The target was a large polyvalent protein-associated domain-containing protein from Bacillota, or possibly one domain of it. Its binding site spanned strands and loops, mixing many acidic side chains with a patch of aromatic rings and a methionine.

Target sequence: MNTRICYLYRDSDNYKVHNMCVIHGELTDSQIDQILECCDMGEYFIPSQVGLPERKFDEFDSERDHCWFELNRDGFESCNQEADTFLTAEQLTANFQACKNNWRDDLAPNGMEGPTL

The starting design was a helical minibinder of 93 residues: MLTRKEYIEKVKEKVVRNLFEVMEEVEEMGLDLEEAEGYDEVLEEARREYREAKANPNLTREEARKHLLKFLRLQSAFGDPIYDELDKIREAQ

The predicted pose of the binder on its target:
Amino acid sequence: MNTRICYLYRDSDNYKVHNMCVIHGELTDSQIDQILECCDMGEYFIPSQVGLPERKFDEFDSERDHCWFELNRDGFESCNQEADTFLTAEQLTANFQACKNNWRDDLAPNGMEGPTL
Amino acid sequence: MLTRKEYIEKVKEKVVRNLFEVMEEVEEMGLDLEEAEGYDEVLEEARREYREAKANPNLTREEARKHLLKFLRLQSAFGDPIYDELDKIREAQ
Repeated sequence: MNTRICYLYRDSDNYKVHNMCVIHGELTDSQIDQILECCDMGEYFIPSQVGLPERKFDEFDSERDHCWFELNRDGFESCNQEADTFLTAEQLTANFQACKNNWRDDLAPNGMEGPTL
Repeated sequence: MLTRKEYIEKVKEKVVRNLFEVMEEVEEMGLDLEEAEGYDEVLEEARREYREAKANPNLTREEARKHLLKFLRLQSAFGDPIYDELDKIREAQ
């Protein structure tokens, strides 16, 4: 048994791109609770920082685009499908824990200059 | 590339622009906003976010991020259900 994880990219005009990835192993309810608790506001995360793929619009639009994706409890489903990645339930949970309060909000992707702090 | 100040101003602009656009779309559809479930509560929350963002010229990057995320949550909680309800009403016509 593996876990299908569905998550959403929403731009500022409410256009959406649905994302999906199947990981190795079942996530327990406790692990799902921990993952959601690690998300900003219990919901927002950056998939590449936890090892998940990112699908959003092909062109960056500084007026509409950002780096945050939405995750919620109904996005997790146990399944018999083959995994899309090498991530396990344990590794994914640990990846979210490492990102808790440490998400790198990078509005300037690789090759772009970000705000000076 | 955006400086920190430009990034903060962009986030503030997005919050303001999207709220007004949603309100205008509902009015252009000719629908009675008072019949939408929870609309008044979401609208008041959106107005509060707008006032707080507009009133704070010294937003940090983290504060600007929070305003963006709160607005995205309002779009999920407010915009999606309202458009779904509007579609149901139109199909019943």

All structures and binding effects here were computed, not measured. A script chose the substitutions, applying each set to the best design so far, the incumbent.

Round 1 tried L69V in the binder's third helix, where the leucine rested against target D40, M41, Y44 and W68. The complex was predicted to be looser than with the starting design. The variant could not be placed reliably on the target. Valine is shorter and less comfortable in a helix, and either may have mattered.

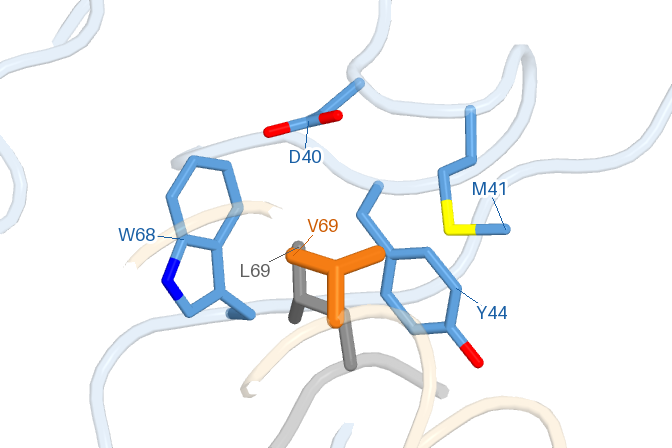
Binder L69V, with the old side chain in gray, the new one in orange, and target D40, M41, Y44 and W68 in blue. Throughout, dashed lines are the polar contacts of just the one model drawn; some don't hold up in repeat predictions, and the text doesn't count them.

Round 2 tried V16L/F20E/K66R/F78L across the first and third helices. Only K66 had a steady target contact, a salt bridge to D40. The modelled grip tightened, and this variant became the incumbent. R66 kept the bridge and also lay against target M41. Arginine's broader end may have helped, though its effect could not be separated from the other substitutions.

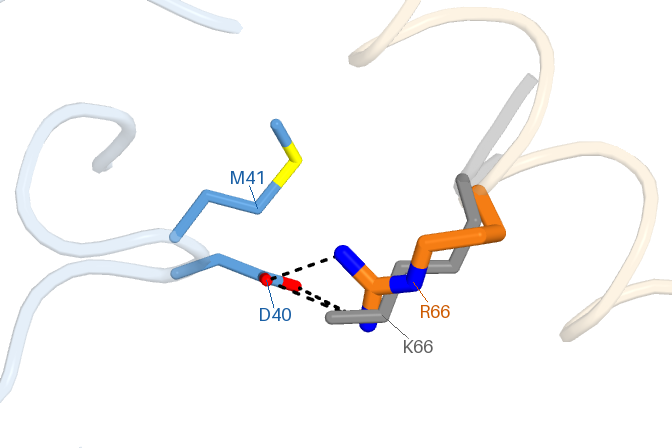
Binder K66R beside target D40 and M41.

Round 3 made R66A/F71H/Q75H/S76W in the third helix. R66 had engaged target D40 and M41, F71 had grazed S12, Q75 had touched N14 and hydrogen-bonded to the S12 backbone, and S76 had hydrogen-bonded to R10. The set was predicted to be strongly unfavorable for binding. No dependable pose emerged. Lost polar contacts and crowding by tryptophan were both plausible causes.

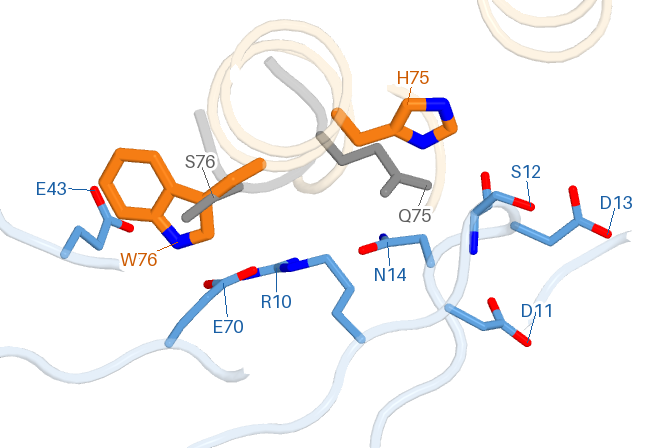
Binder Q75H/S76W among target residues including R10, S12 and N14.

Round 4 brought R65S/L72F to the same helix. R65 had formed salt bridges with target D40 and D105 and leaned on W68, while L72 sat against target Y44 and H66. The computed verdict was strongly destabilizing for binding, with the binder's placement uncertain. Serine could not replace arginine's charge, and phenylalanine may have been too bulky.

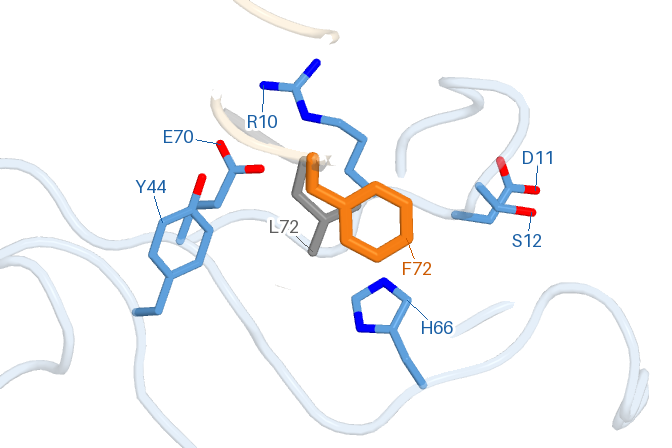
Binder L72F with nearby target residues, including Y44 and H66.

Round 5 tested L72Q alone, replacing that same leucine beside target Y44 and H66. The predicted complex was far looser than the incumbent's and had no trustworthy arrangement. A polar amide was probably a poor substitute for leucine's nonpolar surface against those rings.

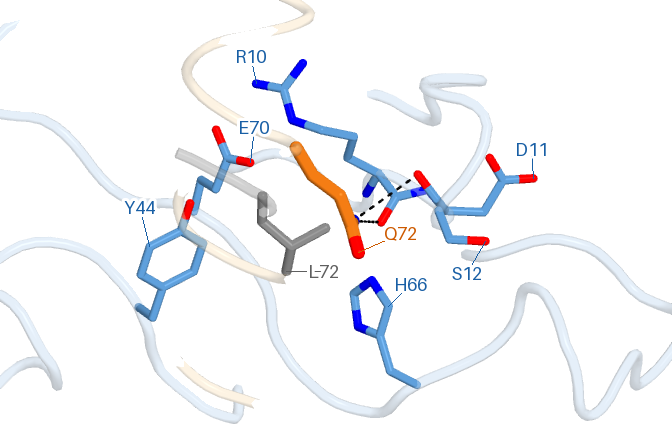
Binder L72Q amid target residues including Y44, H66 and E70.

Round 6 combined R61H/L69M/F71N/Q75S in the third helix. R61 had held target D105 by a salt bridge and a backbone hydrogen bond, L69 had occupied the patch around target Y44 and W68, and F71 and Q75 had met target S12. The modelled grip was much weaker. Without a reliable pose, the cause could have been disturbed packing, lost polar bonds or both.

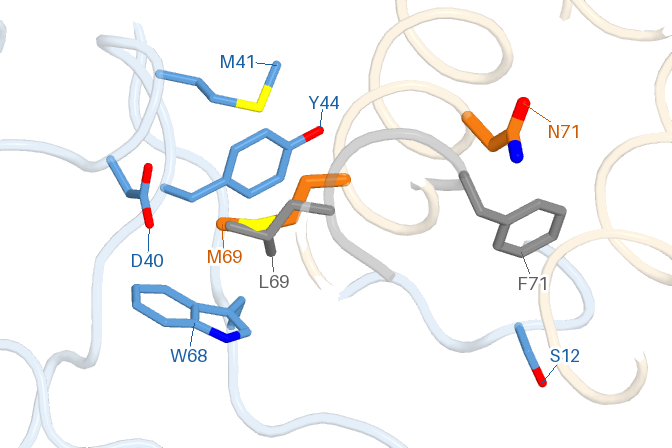
Binder L69M/F71N with target S12, D40, M41, Y44 and W68.

Round 7 tried R17K at a first-helix position with no lasting target contact. It was predicted to be about neutral for binding, and the incumbent stayed. Lysine found no steady partner either, and preserving the charge probably left little changed.

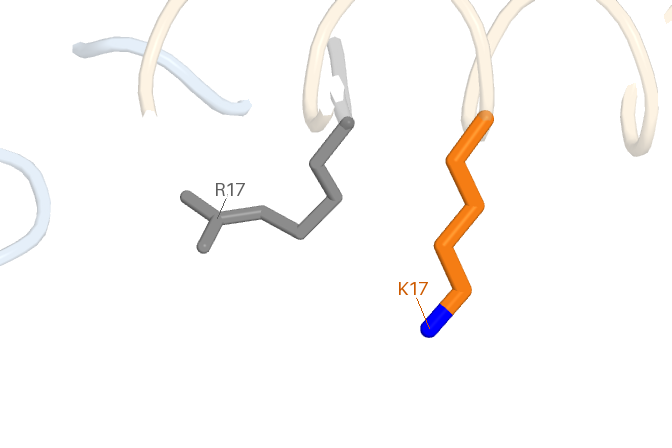
Binder R17K, with the old binder overlaid on the new pose and no target residue close enough to draw.

Round 8 paired L69V/L72E, changing the leucines that together covered target D40, M41, Y44, H66 and W68. The computation judged this severely destabilizing for binding and gave no credible pose. The result was worse than for L69V alone, albeit on a different incumbent, suggesting that a charge at binder position 72 suited the aromatic patch poorly.

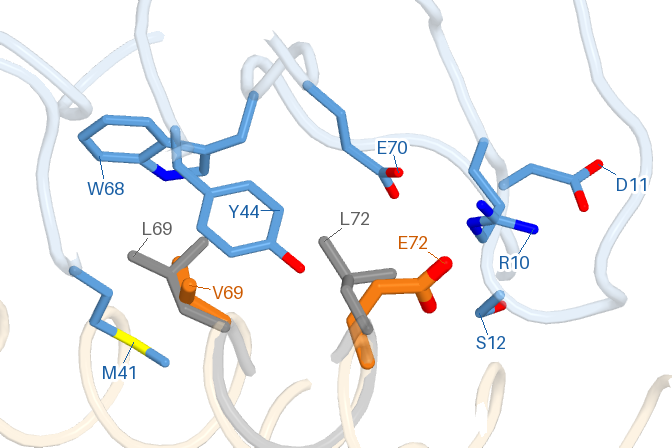
Binder L69V/L72E overlaid on the earlier design's pose, with target residues including M41, Y44, W68 and E70.

Round 9 made K14R/R61Q/L68Q/L72V. In the first helix, K14 had hydrogen-bonded to the target's D65 backbone. In the third, R61 had paired with target D105, both leucines had touched H66, and L72 had also met Y44. The complex was expected to be far looser, and its geometry was unresolved. Reduced nonpolar cover over target H66 was one possible cause among several.

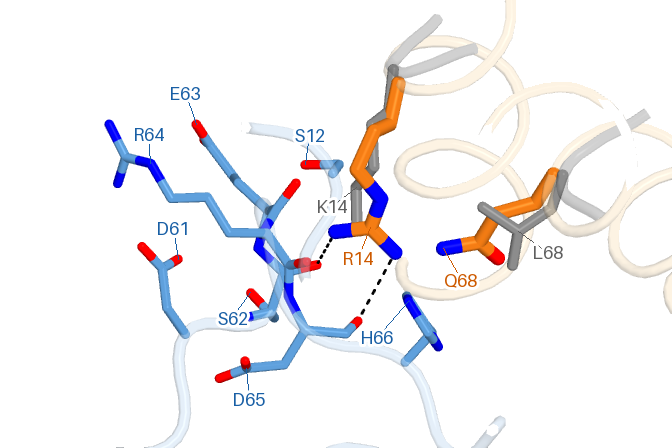
Binder K14R/L68Q with target S12 and the loop from D61 to H66.

Round 10 tried L68Y/K70M in the third helix, where the old residues touched target H66 and M41, respectively. The predicted grip was looser than before. Both replacements kept those partners, so the contacts did not explain the loss.

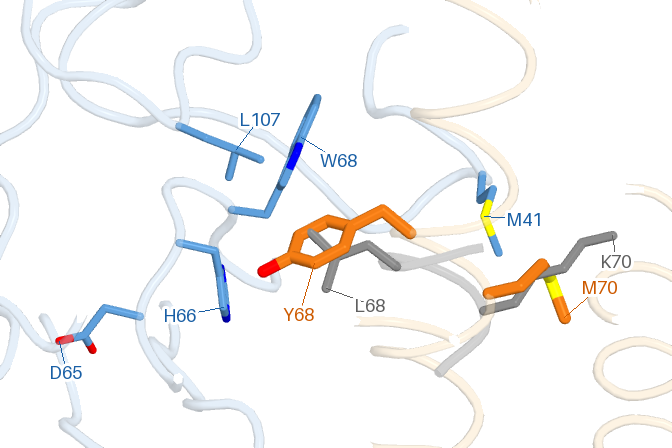
Binder L68Y/K70M with target M41, D65, H66, W68 and L107.

Round 11 tested Y39K in the second helix, where the tyrosine had no regular target partner. It was predicted to favor binding and was carried forward. K39 had no such partner either, but binder Y7 gained packing and a hydrogen bond with target D105, and binder V11 met target L107. The benefit was presumably indirect.

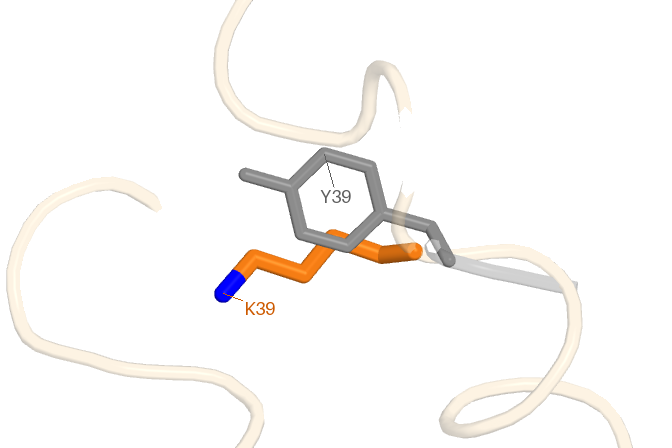
Binder Y39K, with no target residue near enough to show.

Round 12 made K12A/R61K. K12, in the first helix, had no steady target contact, while R61 hydrogen-bonded to the target's D105 backbone. The pair was computed to stabilize binding and joined the incumbent. The pose shifted, and K61 formed a salt bridge with target E113. Binder Y7 traded target D105 for E63 and the D65 backbone, binder K10 settled against E63, and binder V11 left target L107. The new seating may have suited the target's acidic loops, though neither substitution could be credited alone.

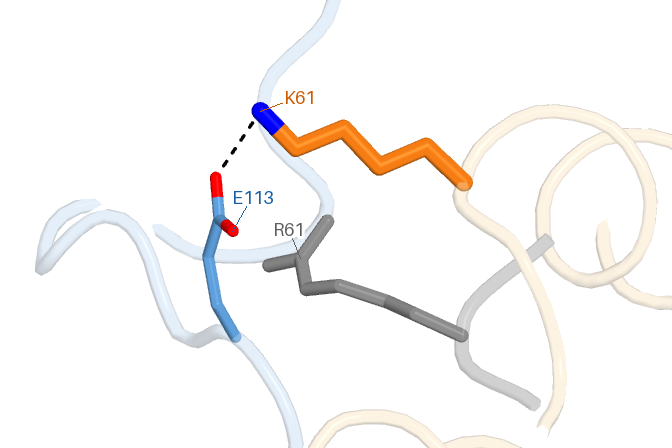
Binder R61K and target E113, with the old binder overlaid on the new pose.

Round 13 tried K70H, where the lysine lay against target M41. The predicted complex was about as tight as the incumbent's, so K70 stayed. Histidine only brushed M41, and contacts from binder Y7 to target L107 and binder S76 to target R10 disappeared. Those contacts apparently mattered little here.

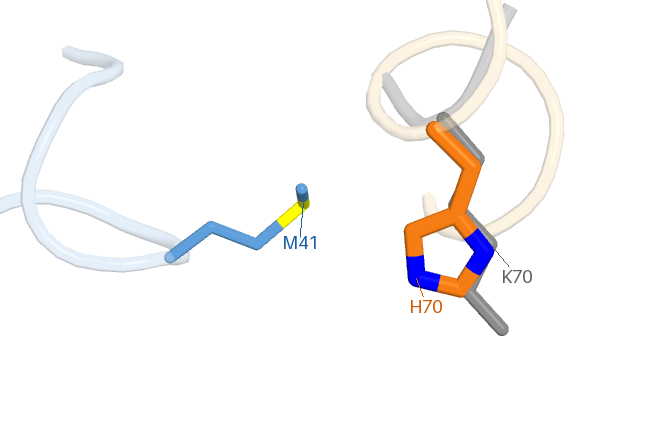
Binder K70H next to target M41.

Round 14 tested L19G, removing a first-helix side chain with no persistent target contact. The modelled grip was tighter, and the substitution was kept. Glycine made no steady contact either and usually destabilizes helices, so the gain remained unexplained.

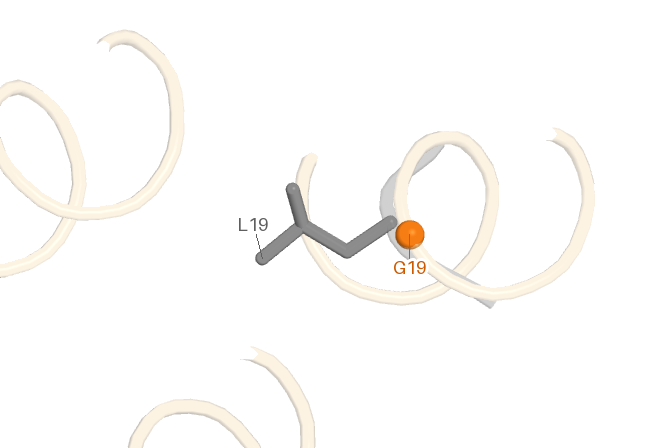
Binder L19G, with no target residue within drawing range.

Round 15 paired R65A/D80E. R65 had bridged to target D40 and D105, rested on W68 and hydrogen-bonded to the W103 backbone. D80, in a binder loop, had a hydrogen bond to target N14 and a salt bridge to K16. The pair was predicted to be highly unfavorable for binding, with no convincing pose. As in round 4, losing the arginine was a likely cause, but the longer acid may also have fitted badly.

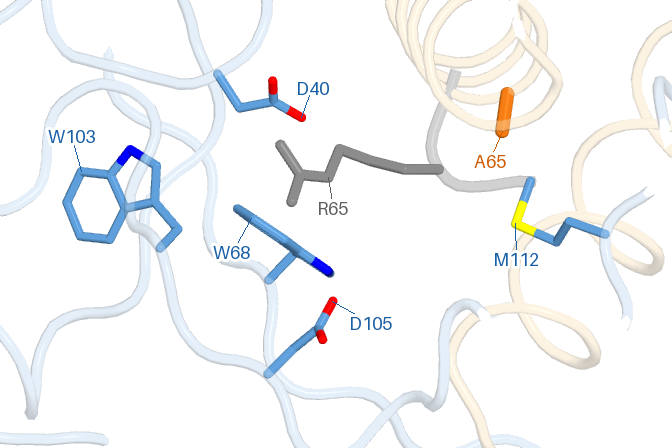
Binder R65A with target D40, W68, W103, D105 and M112.

Round 16 made M1R/I8T/A64T/L68M. At the binder's tip, M1 had skimmed target N110 and G111. I8 in the first helix and A64 in the third had grazed target M112, while L68 pressed against H66 and M112. The computed effect on binding was strongly destabilizing. The binder shifted: M68 touched target H66 and W68, R1 and T8 brushed target D58 and Y15, respectively, and T64 had no steady partner. Binder L2 and Y7 lost their hold on the target loop around E63, which new contacts elsewhere, such as a salt bridge from binder R47 to target D13, apparently failed to offset.

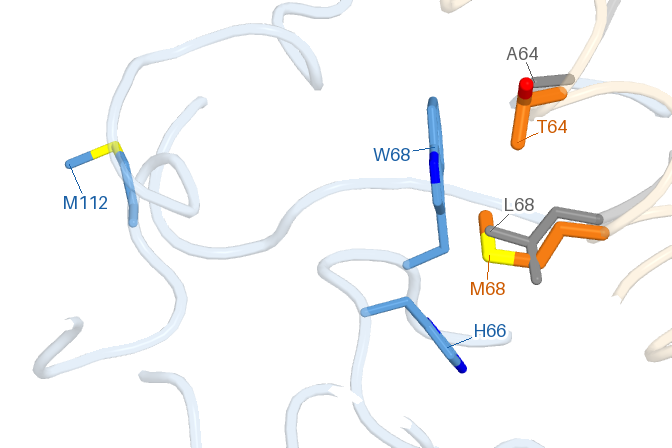
Binder A64T/L68M with target H66, W68 and M112.

The best design came from round 14 and carried K12A/V16L/L19G/F20E/Y39K/R61K/K66R/F78L. It had a confidently modelled interface and was predicted to bind far better than the start.

Final sequence: MLTRKEYIEKVAEKVLRNGEEVMEEVEEMGLDLEEAEGKDEVLEEARREYREAKANPNLTKEEARRHLLKFLRLQSALGDPIYDELDKIREAQ

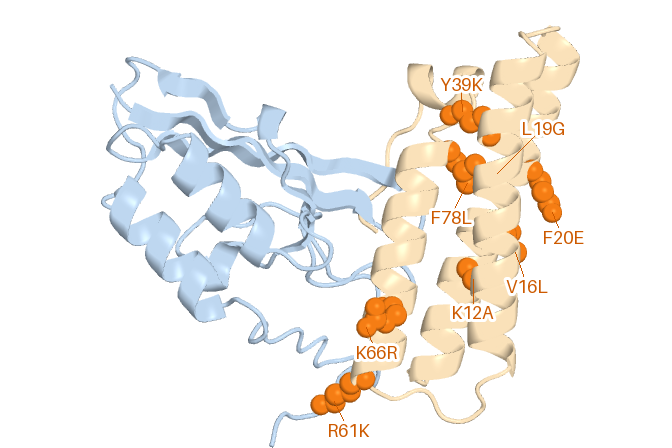
The final complex, with the target in pale blue, the binder in pale orange, and side chains that differ from the start as orange spheres.

The predictions favored a third helix presenting leucines to the target's M41, Y44, H66 and W68. Binder L69 and L72 had the clearest support, since valine at 69 and glutamine at 72 each hurt alone. Every combination that changed L72, whether to a smaller, aromatic or charged residue, also fared badly. Evidence from combined substitutions favored keeping leucine at binder position 68 and arginine at 65, facing target D40 and D105.

Around that core, the favored design kept binder Q75, S76 and D80 as polar partners for target R10, S12, N14 and K16, and laid binder Y7 against the target's E63 loop, though none of these was tested alone. Binder R73 paired with target E43 but was never varied. The predicted gains came from substitutions away from direct contact, sometimes alongside swaps that preserved a positive charge at binder position 61 or 66. Overall, the predictions favored making changes there, while avoiding any that reshaped the leucine core or removed the positive charge beside it.